# Mutating a minibinder against a Mucilaginibacter DUF1801 protein

The target is a DUF1801 domain-containing protein from Mucilaginibacter.

Target sequence: LSKPEPYQSCLLALRDIILRANPDICHVRKYQVPFFTYKDKKLGYLWLNGKKLMLGFCVDKKLQMEINPDVKPKDKYESIQIDPNADLPVEFILQKLQHYIGLIKKVQ

Starting binder: DEEDDDDDAELAVFFLKMLVQALRKRRAKKKGKKDEDDYFLFFFDSDDDIIEMLREMLNELKDNEAYGGYRELVKEVIEEVEKEKKQ

All structures and effects on binding here are computed, judged from a modelled interface rather than measured.

## Helix 2 and its surroundings

What does F42Y, in the binder's helix 2, do to the starting design?

Predicted affinity holds steady. Tyrosine lies against the target's K3 and P4 just as phenylalanine does, and its hydroxyl finds no partner. The starting design stays.

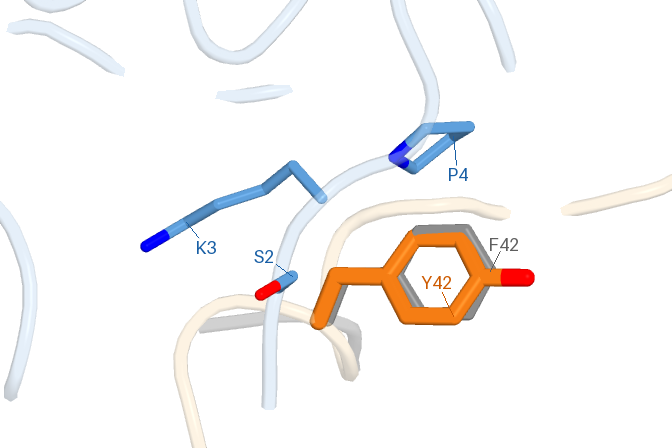
F42Y beside target S2, K3 and P4, with the old side chain gray, the new one orange and target residues blue. Throughout, dashed lines are the polar contacts of just the one model drawn; the text goes by what most predictions agree on, which may be fewer bonds.

How does D8W+F42W compare?

It ranks level with the start and is not kept. In helix 1, W8 trades a salt bridge to target K42 for packing against K30, F35 and K42. W42 still covers target K3 and P4, a patch that seems to accept various aromatic rings.

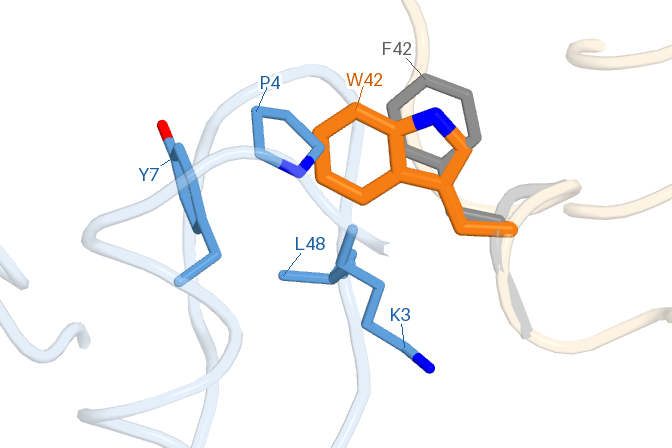
F42W with target K3, P4, Y7 and L48.

What happens with F44D+M53L+E56A?

This mutant badly underperforms the start in silico, with no reliable bound arrangement. Originally, loop residue F44 rests on target Q32, while helix 3 uses M53 and E56 to hold target Y31, and E56 also pairs with K30. Disturbing all three may undo that patch, but their shares cannot be separated.

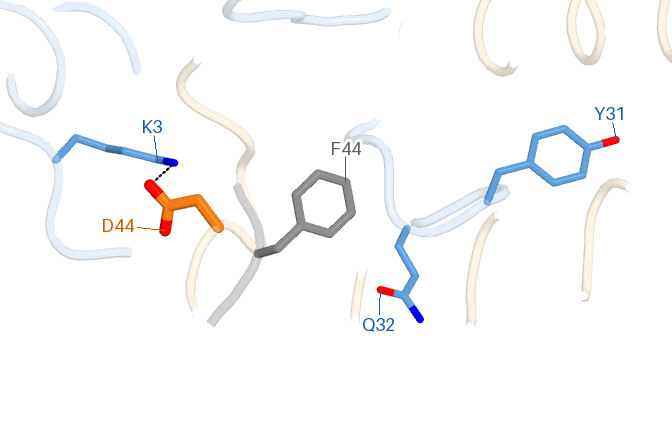
F44D near target K3, Y31 and Q32.

And F15S+F42M?

Predicted affinity falls sharply, and the model cannot place the binder with confidence. F15, in helix 1, normally nestles among target Y31, V33, Y45 and W47, a hydrophobic space that serine cannot fill. That is a plausible cause, though position 42 loses its ring too.

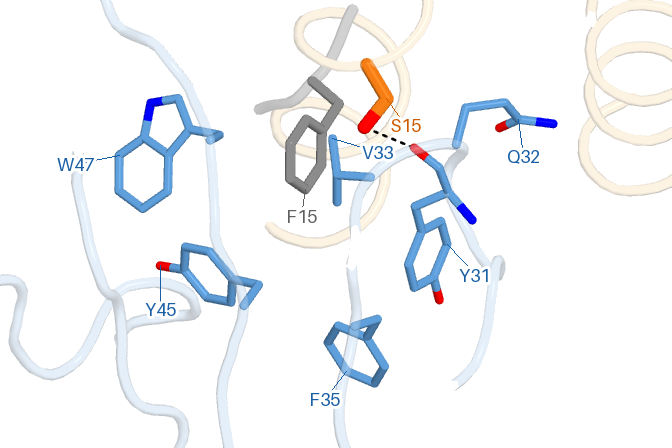
F15S among target Y31, Q32, V33, F35, Y45 and W47.

What about D45F, in the loop after helix 2?

It ranks far below the start, and its docking is uncertain. D45 hydrogen-bonds to the backbone of target L1, which a phenylalanine side chain cannot do. A bulky hydrophobic ring may also simply suit this loop poorly.

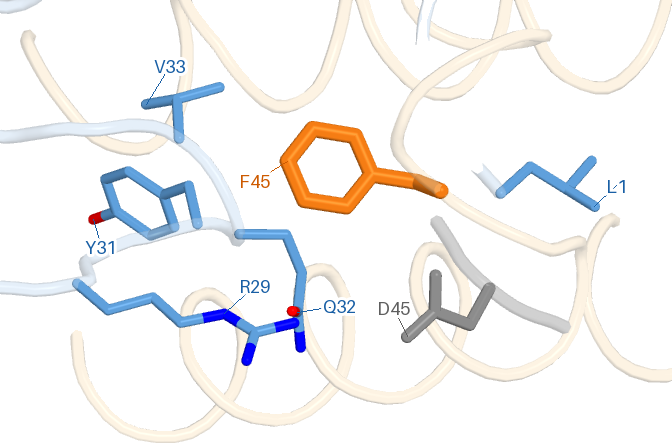
D45F, laid onto the earlier design's pose, with target L1, R29, Y31, Q32 and V33.

## The faces toward target Y31 and W47

How does M53A, in helix 3, fare?

Predicted affinity rises, making this the best design so far. Alanine still touches target Y31, and binder F15 gains target F35, although a few contacts elsewhere go, including binder E3's salt bridge to K62. The smaller side chain may let the helices settle more comfortably around Y31.

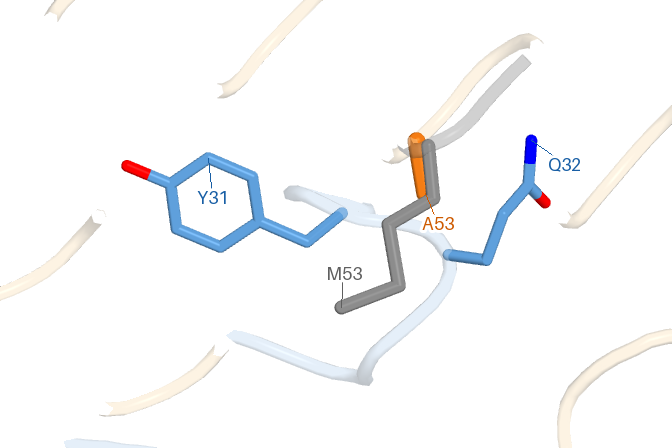
M53A beside target Y31 and Q32.

With A53 in place, what does Q21R+F42Y do?

The pair outperforms M53A alone in silico, and both mutations carry forward. In helix 1, Q21 only grazes target N49, whereas the longer arginine hydrogen-bonds to it. Y42 keeps its K3 and P4 contacts, and binder F40 gains target W47. F42Y was neutral earlier, which points toward R21, but R21 is never tested alone.

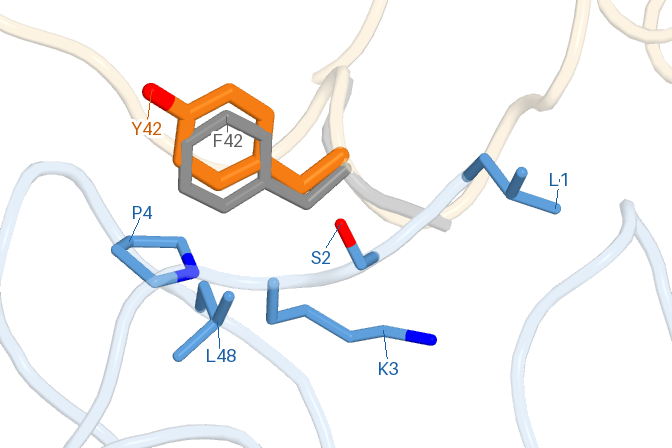
F42Y with target L1, S2, K3, P4 and L48.

What follows from adding A12D+F44Y+E56K?

It is predicted to weaken binding and is dropped. D12, in helix 1, gains a hydrogen bond to target Y31, and Y44 stays on Q32. However, K56 gives up glutamate's hold on Y31 and its salt bridge to target K30. Placing a positive charge near that lysine is one likely cost.

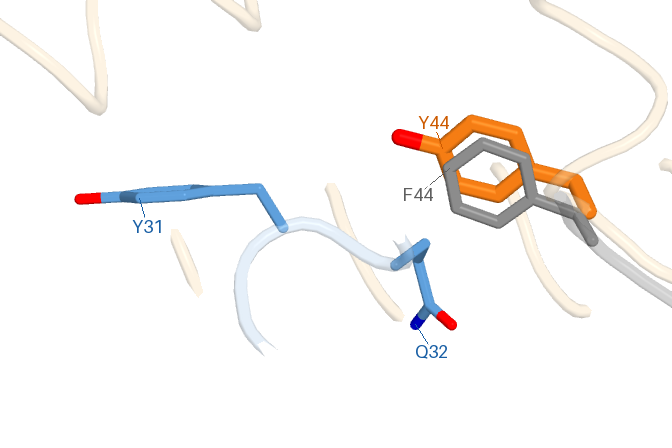
F44Y beside target Y31 and Q32.

Does M18K, in helix 1, make a difference?

The ranking barely moves, so M18 stays. Lysine lies against target W47 as methionine does, presumably because its long carbon stem can serve the same purpose.

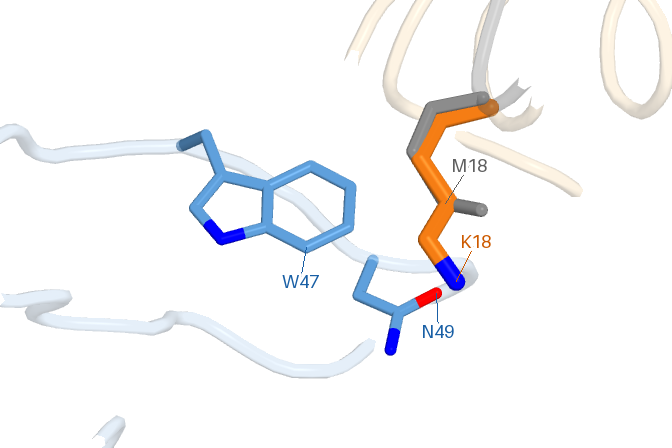
M18K with target W47 and N49.

## The loops and the target's Q32 and K51

How does D37V+D45E+E52A turn out?

Predicted affinity is essentially unchanged, and the mutant is not adopted. Loop residue D37 loses its salt bridge to target K51, position 45 leaves L1, and E52 in helix 3 loses its hydrogen bond to Q32. These contacts appear dispensable, so the earlier D45F result may owe more to the added ring than to a lost contact.

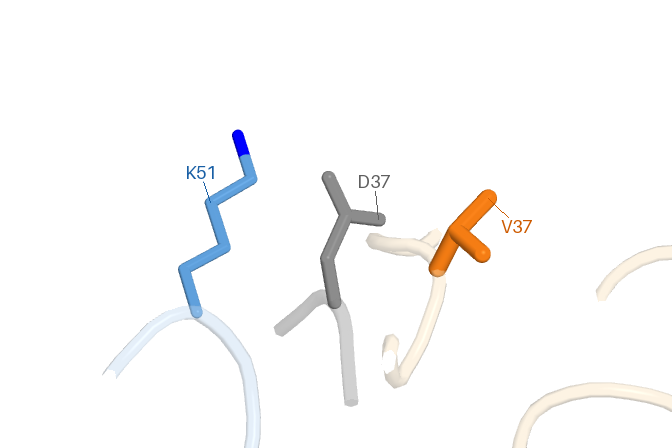
D37V beside target K51.

What is the effect of F44L alone?

It ranks lower than the best design so far. Leucine still meets target Q32, but binder E60 loses its hydrogen bond to Y31. The flat phenyl ring may fit against Q32 better and help steady the neighboring contacts.

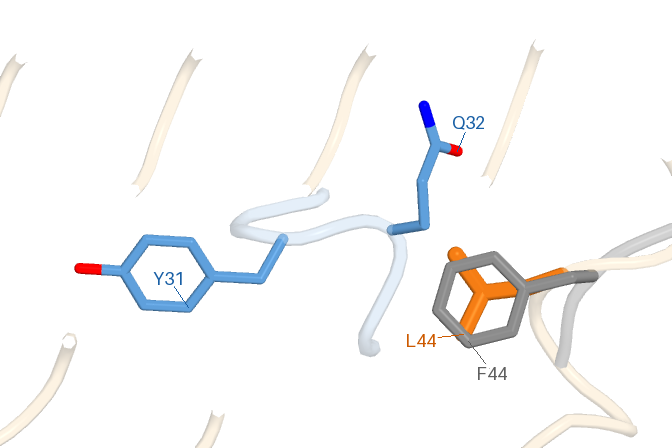
F44L with target Y31 and Q32.

Where does D37V+F40D land?

It ties in silico and is set aside. V37 again lets go of target K51. In helix 2, D40 exchanges packing on V33 and W47 for a hydrogen bond to the G50 backbone. Binder L11 picks up target Y31 and F35, so gains may offset the missing ring.

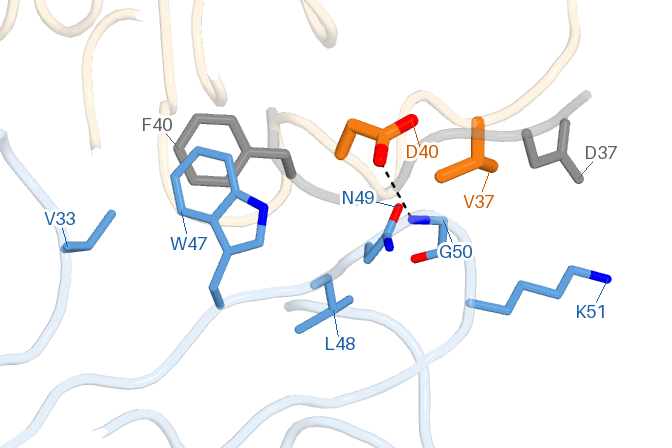
F40D and D37V with target V33, W47, L48, N49, G50 and K51.

And D49V, in helix 3?

No real change in binding is predicted, and D49 stays. Both side chains touch target Q32, so this contact seems not to need a charge.

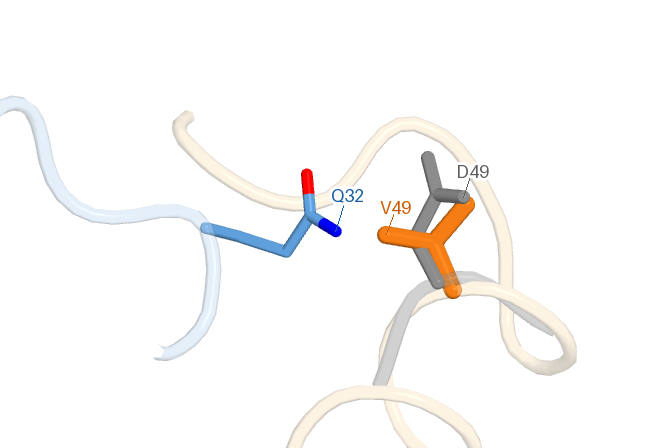
D49V beside target Q32.

## The aromatic cluster around target W47

What comes of F15L+F43V?

Predicted affinity falls. L15 keeps most of phenylalanine's partners but misses target Y45. In helix 2, V43 retains P34 and W47 and makes a backbone hydrogen bond to R29, yet no longer reaches target K3, L11 or L48. The smaller side chains probably underfill both sites.

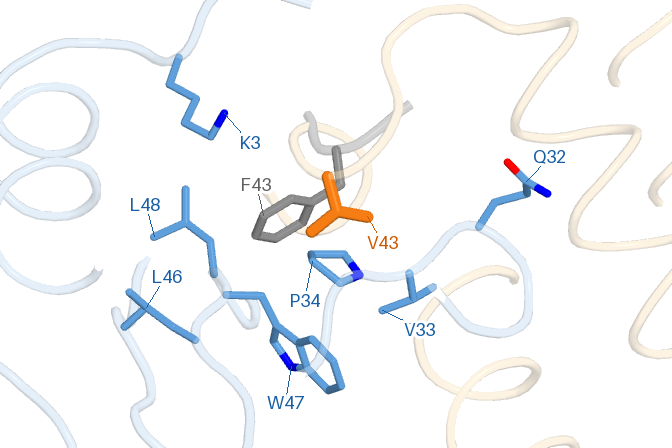
F43V with target K3, Q32, V33, P34, L46, W47 and L48.

How does D38E+F40W+E52R perform?

It underperforms the best design so far in silico. Loop residue E38 hydrogen-bonds to the target's G50 backbone, W40 stays on V33 and W47, and R52 loses Q32. Binder F43 also comes away from P34 and W47, perhaps crowded by the tryptophan, though no single mutation can be blamed.

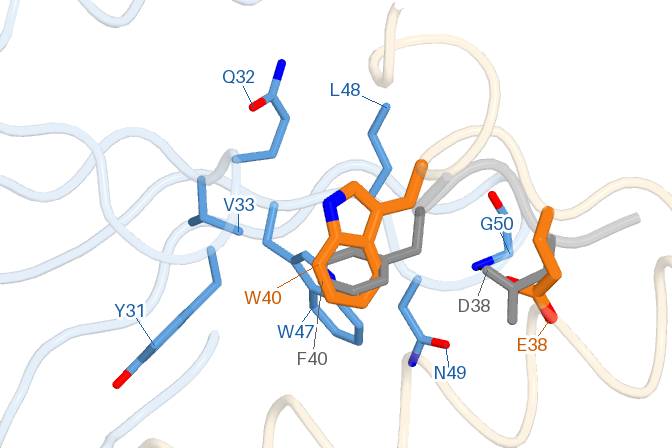
F40W and D38E with target Y31, Q32, V33, W47, L48, N49 and G50.

What does M18I+F43Y+M57V bring?

Weaker binding is predicted. I18 still touches target W47, and V57, in helix 3, still touches Y31. Y43 adds a hydrogen bond to the L46 backbone but loses target L11, while binder E60's bond to Y31 disappears. A hydroxyl may suit the hydrophobic site poorly, or the branched replacements may suit their helices poorly.

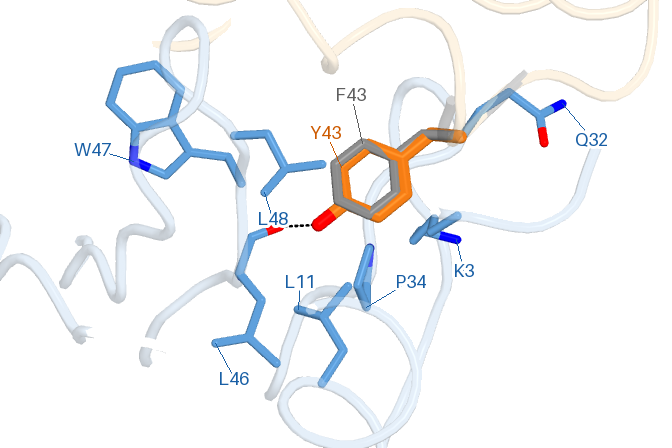
F43Y with target K3, L11, Q32, P34, L46, W47 and L48.

## The outer stretches of helices 3 and 1

How does M18K+E60D+N64F compare?

Predicted affinity rises, and all three mutations join the best design so far. K18 stays on target W47. In helix 3, D60 preserves the salt bridge to target K30 and the hydrogen bond to Y31, while loop position 64 has no lasting target contact before or after. Binder L11 gains F35, and D38 bonds to the G50 backbone. M18K alone was neutral, so the other mutations or the combination probably matter, but the contacts do not show how.

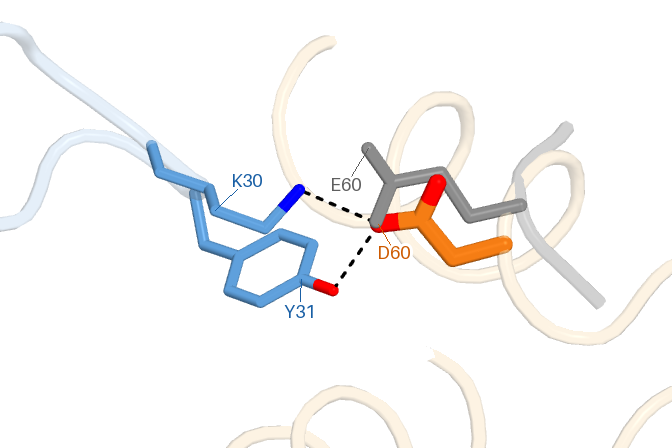
E60D with target K30 and Y31.

What is the result of E10H+D37Y+M57T?

It ranks far lower and is discarded. H10, in helix 1, sits more fully against target Y77, while Y37 leaves K51. T57 swaps packing on Y31 for a hydrogen bond to Q32, and binder D49 and E52 both lose Q32. Since V37 was tolerated, disruption around Y31 and Q32 is a reasonable, unproven explanation.

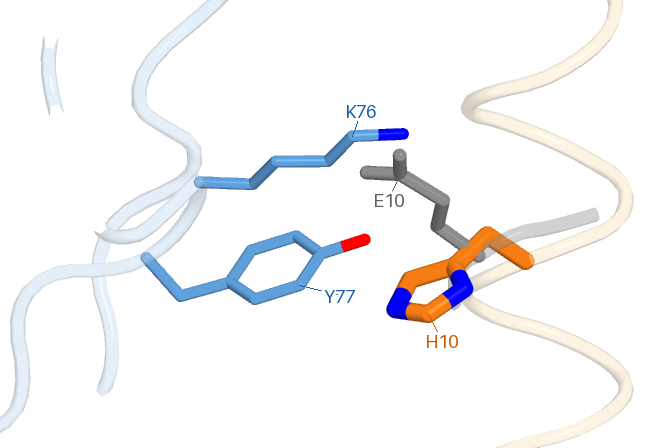
E10H near target K76 and Y77.

What happens with E3L+D7S+F44E?

Predicted affinity drops steeply, and the binder shifts position. In helix 1, L3 abandons a salt bridge to target K62 and touches V107. S7 loses a hydrogen bond to Y77, though it removes a negative charge near target D60. E44 leaves Q32, and binder F14 and R21 lose their partners. The result fits the earlier sensitivity of position 44 without isolating it.

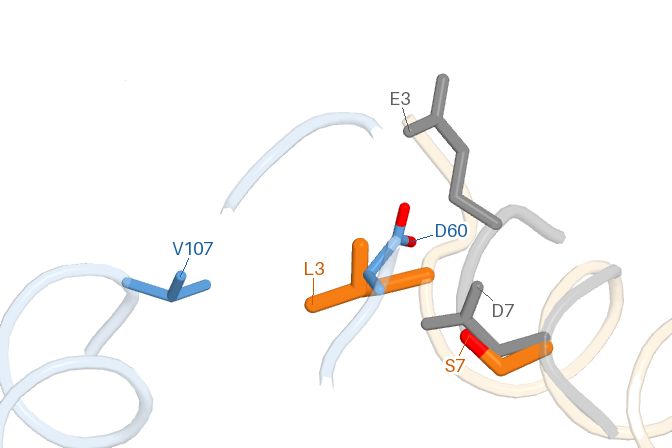
E3L and D7S with target D60 and V107, the old binder laid onto the new pose.

## What this target wants from a binder

The best design overall carries M18K+Q21R+F42Y+M53A+E60D+N64F. It ranks far above the start in silico, with a confidently predicted interface.

Final binder: DEEDDDDDAELAVFFLKKLVRALRKRRAKKKGKKDEDDYFLYFFDSDDDIIEALREMLNDLKDFEAYGGYRELVKEVIEEVEKEKKQ

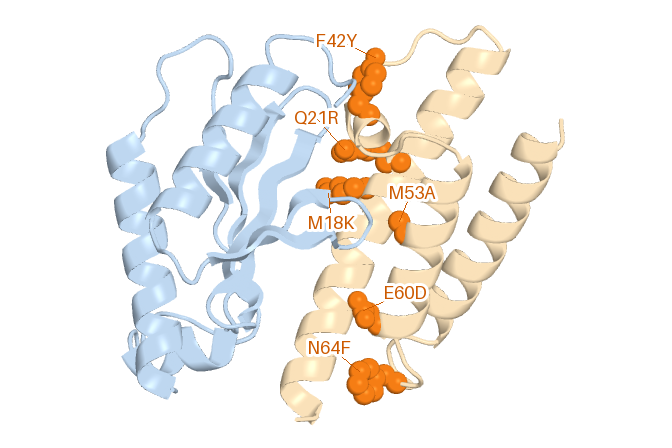
The final complex, target pale blue and binder pale orange, with side chains that differ from the start as orange spheres.

The predictions favor an aromatic core. Binder F15 fills the space among target Y31, V33, F35, Y45 and W47, and F43 spans K3, L11, P34, W47 and L48. Every mutant replacing either ranks lower, although each carries other mutations too. Binder L11, F14 and Y39 extend this surface but are never varied.

Around target K30, Y31 and Q32, the predictions favor phenylalanine at binder position 44, a small alanine at 53, methionine at 57 and acidic side chains at 56 and 60. Single mutations directly support the choices at 44 and 53. At the rim, an arginine at 21 that reaches target N49 appears helpful.

There is more freedom at binder positions 18, 37, 42 and 49, which accept lysine, valine, other aromatic rings and valine respectively. The predictions argue against phenylalanine at 45 and, less directly, against shrinking the core rings or putting a positive charge near target K30. A new hydrogen bond is no guarantee of improvement, since several mutants gain one, lose packing and rank lower.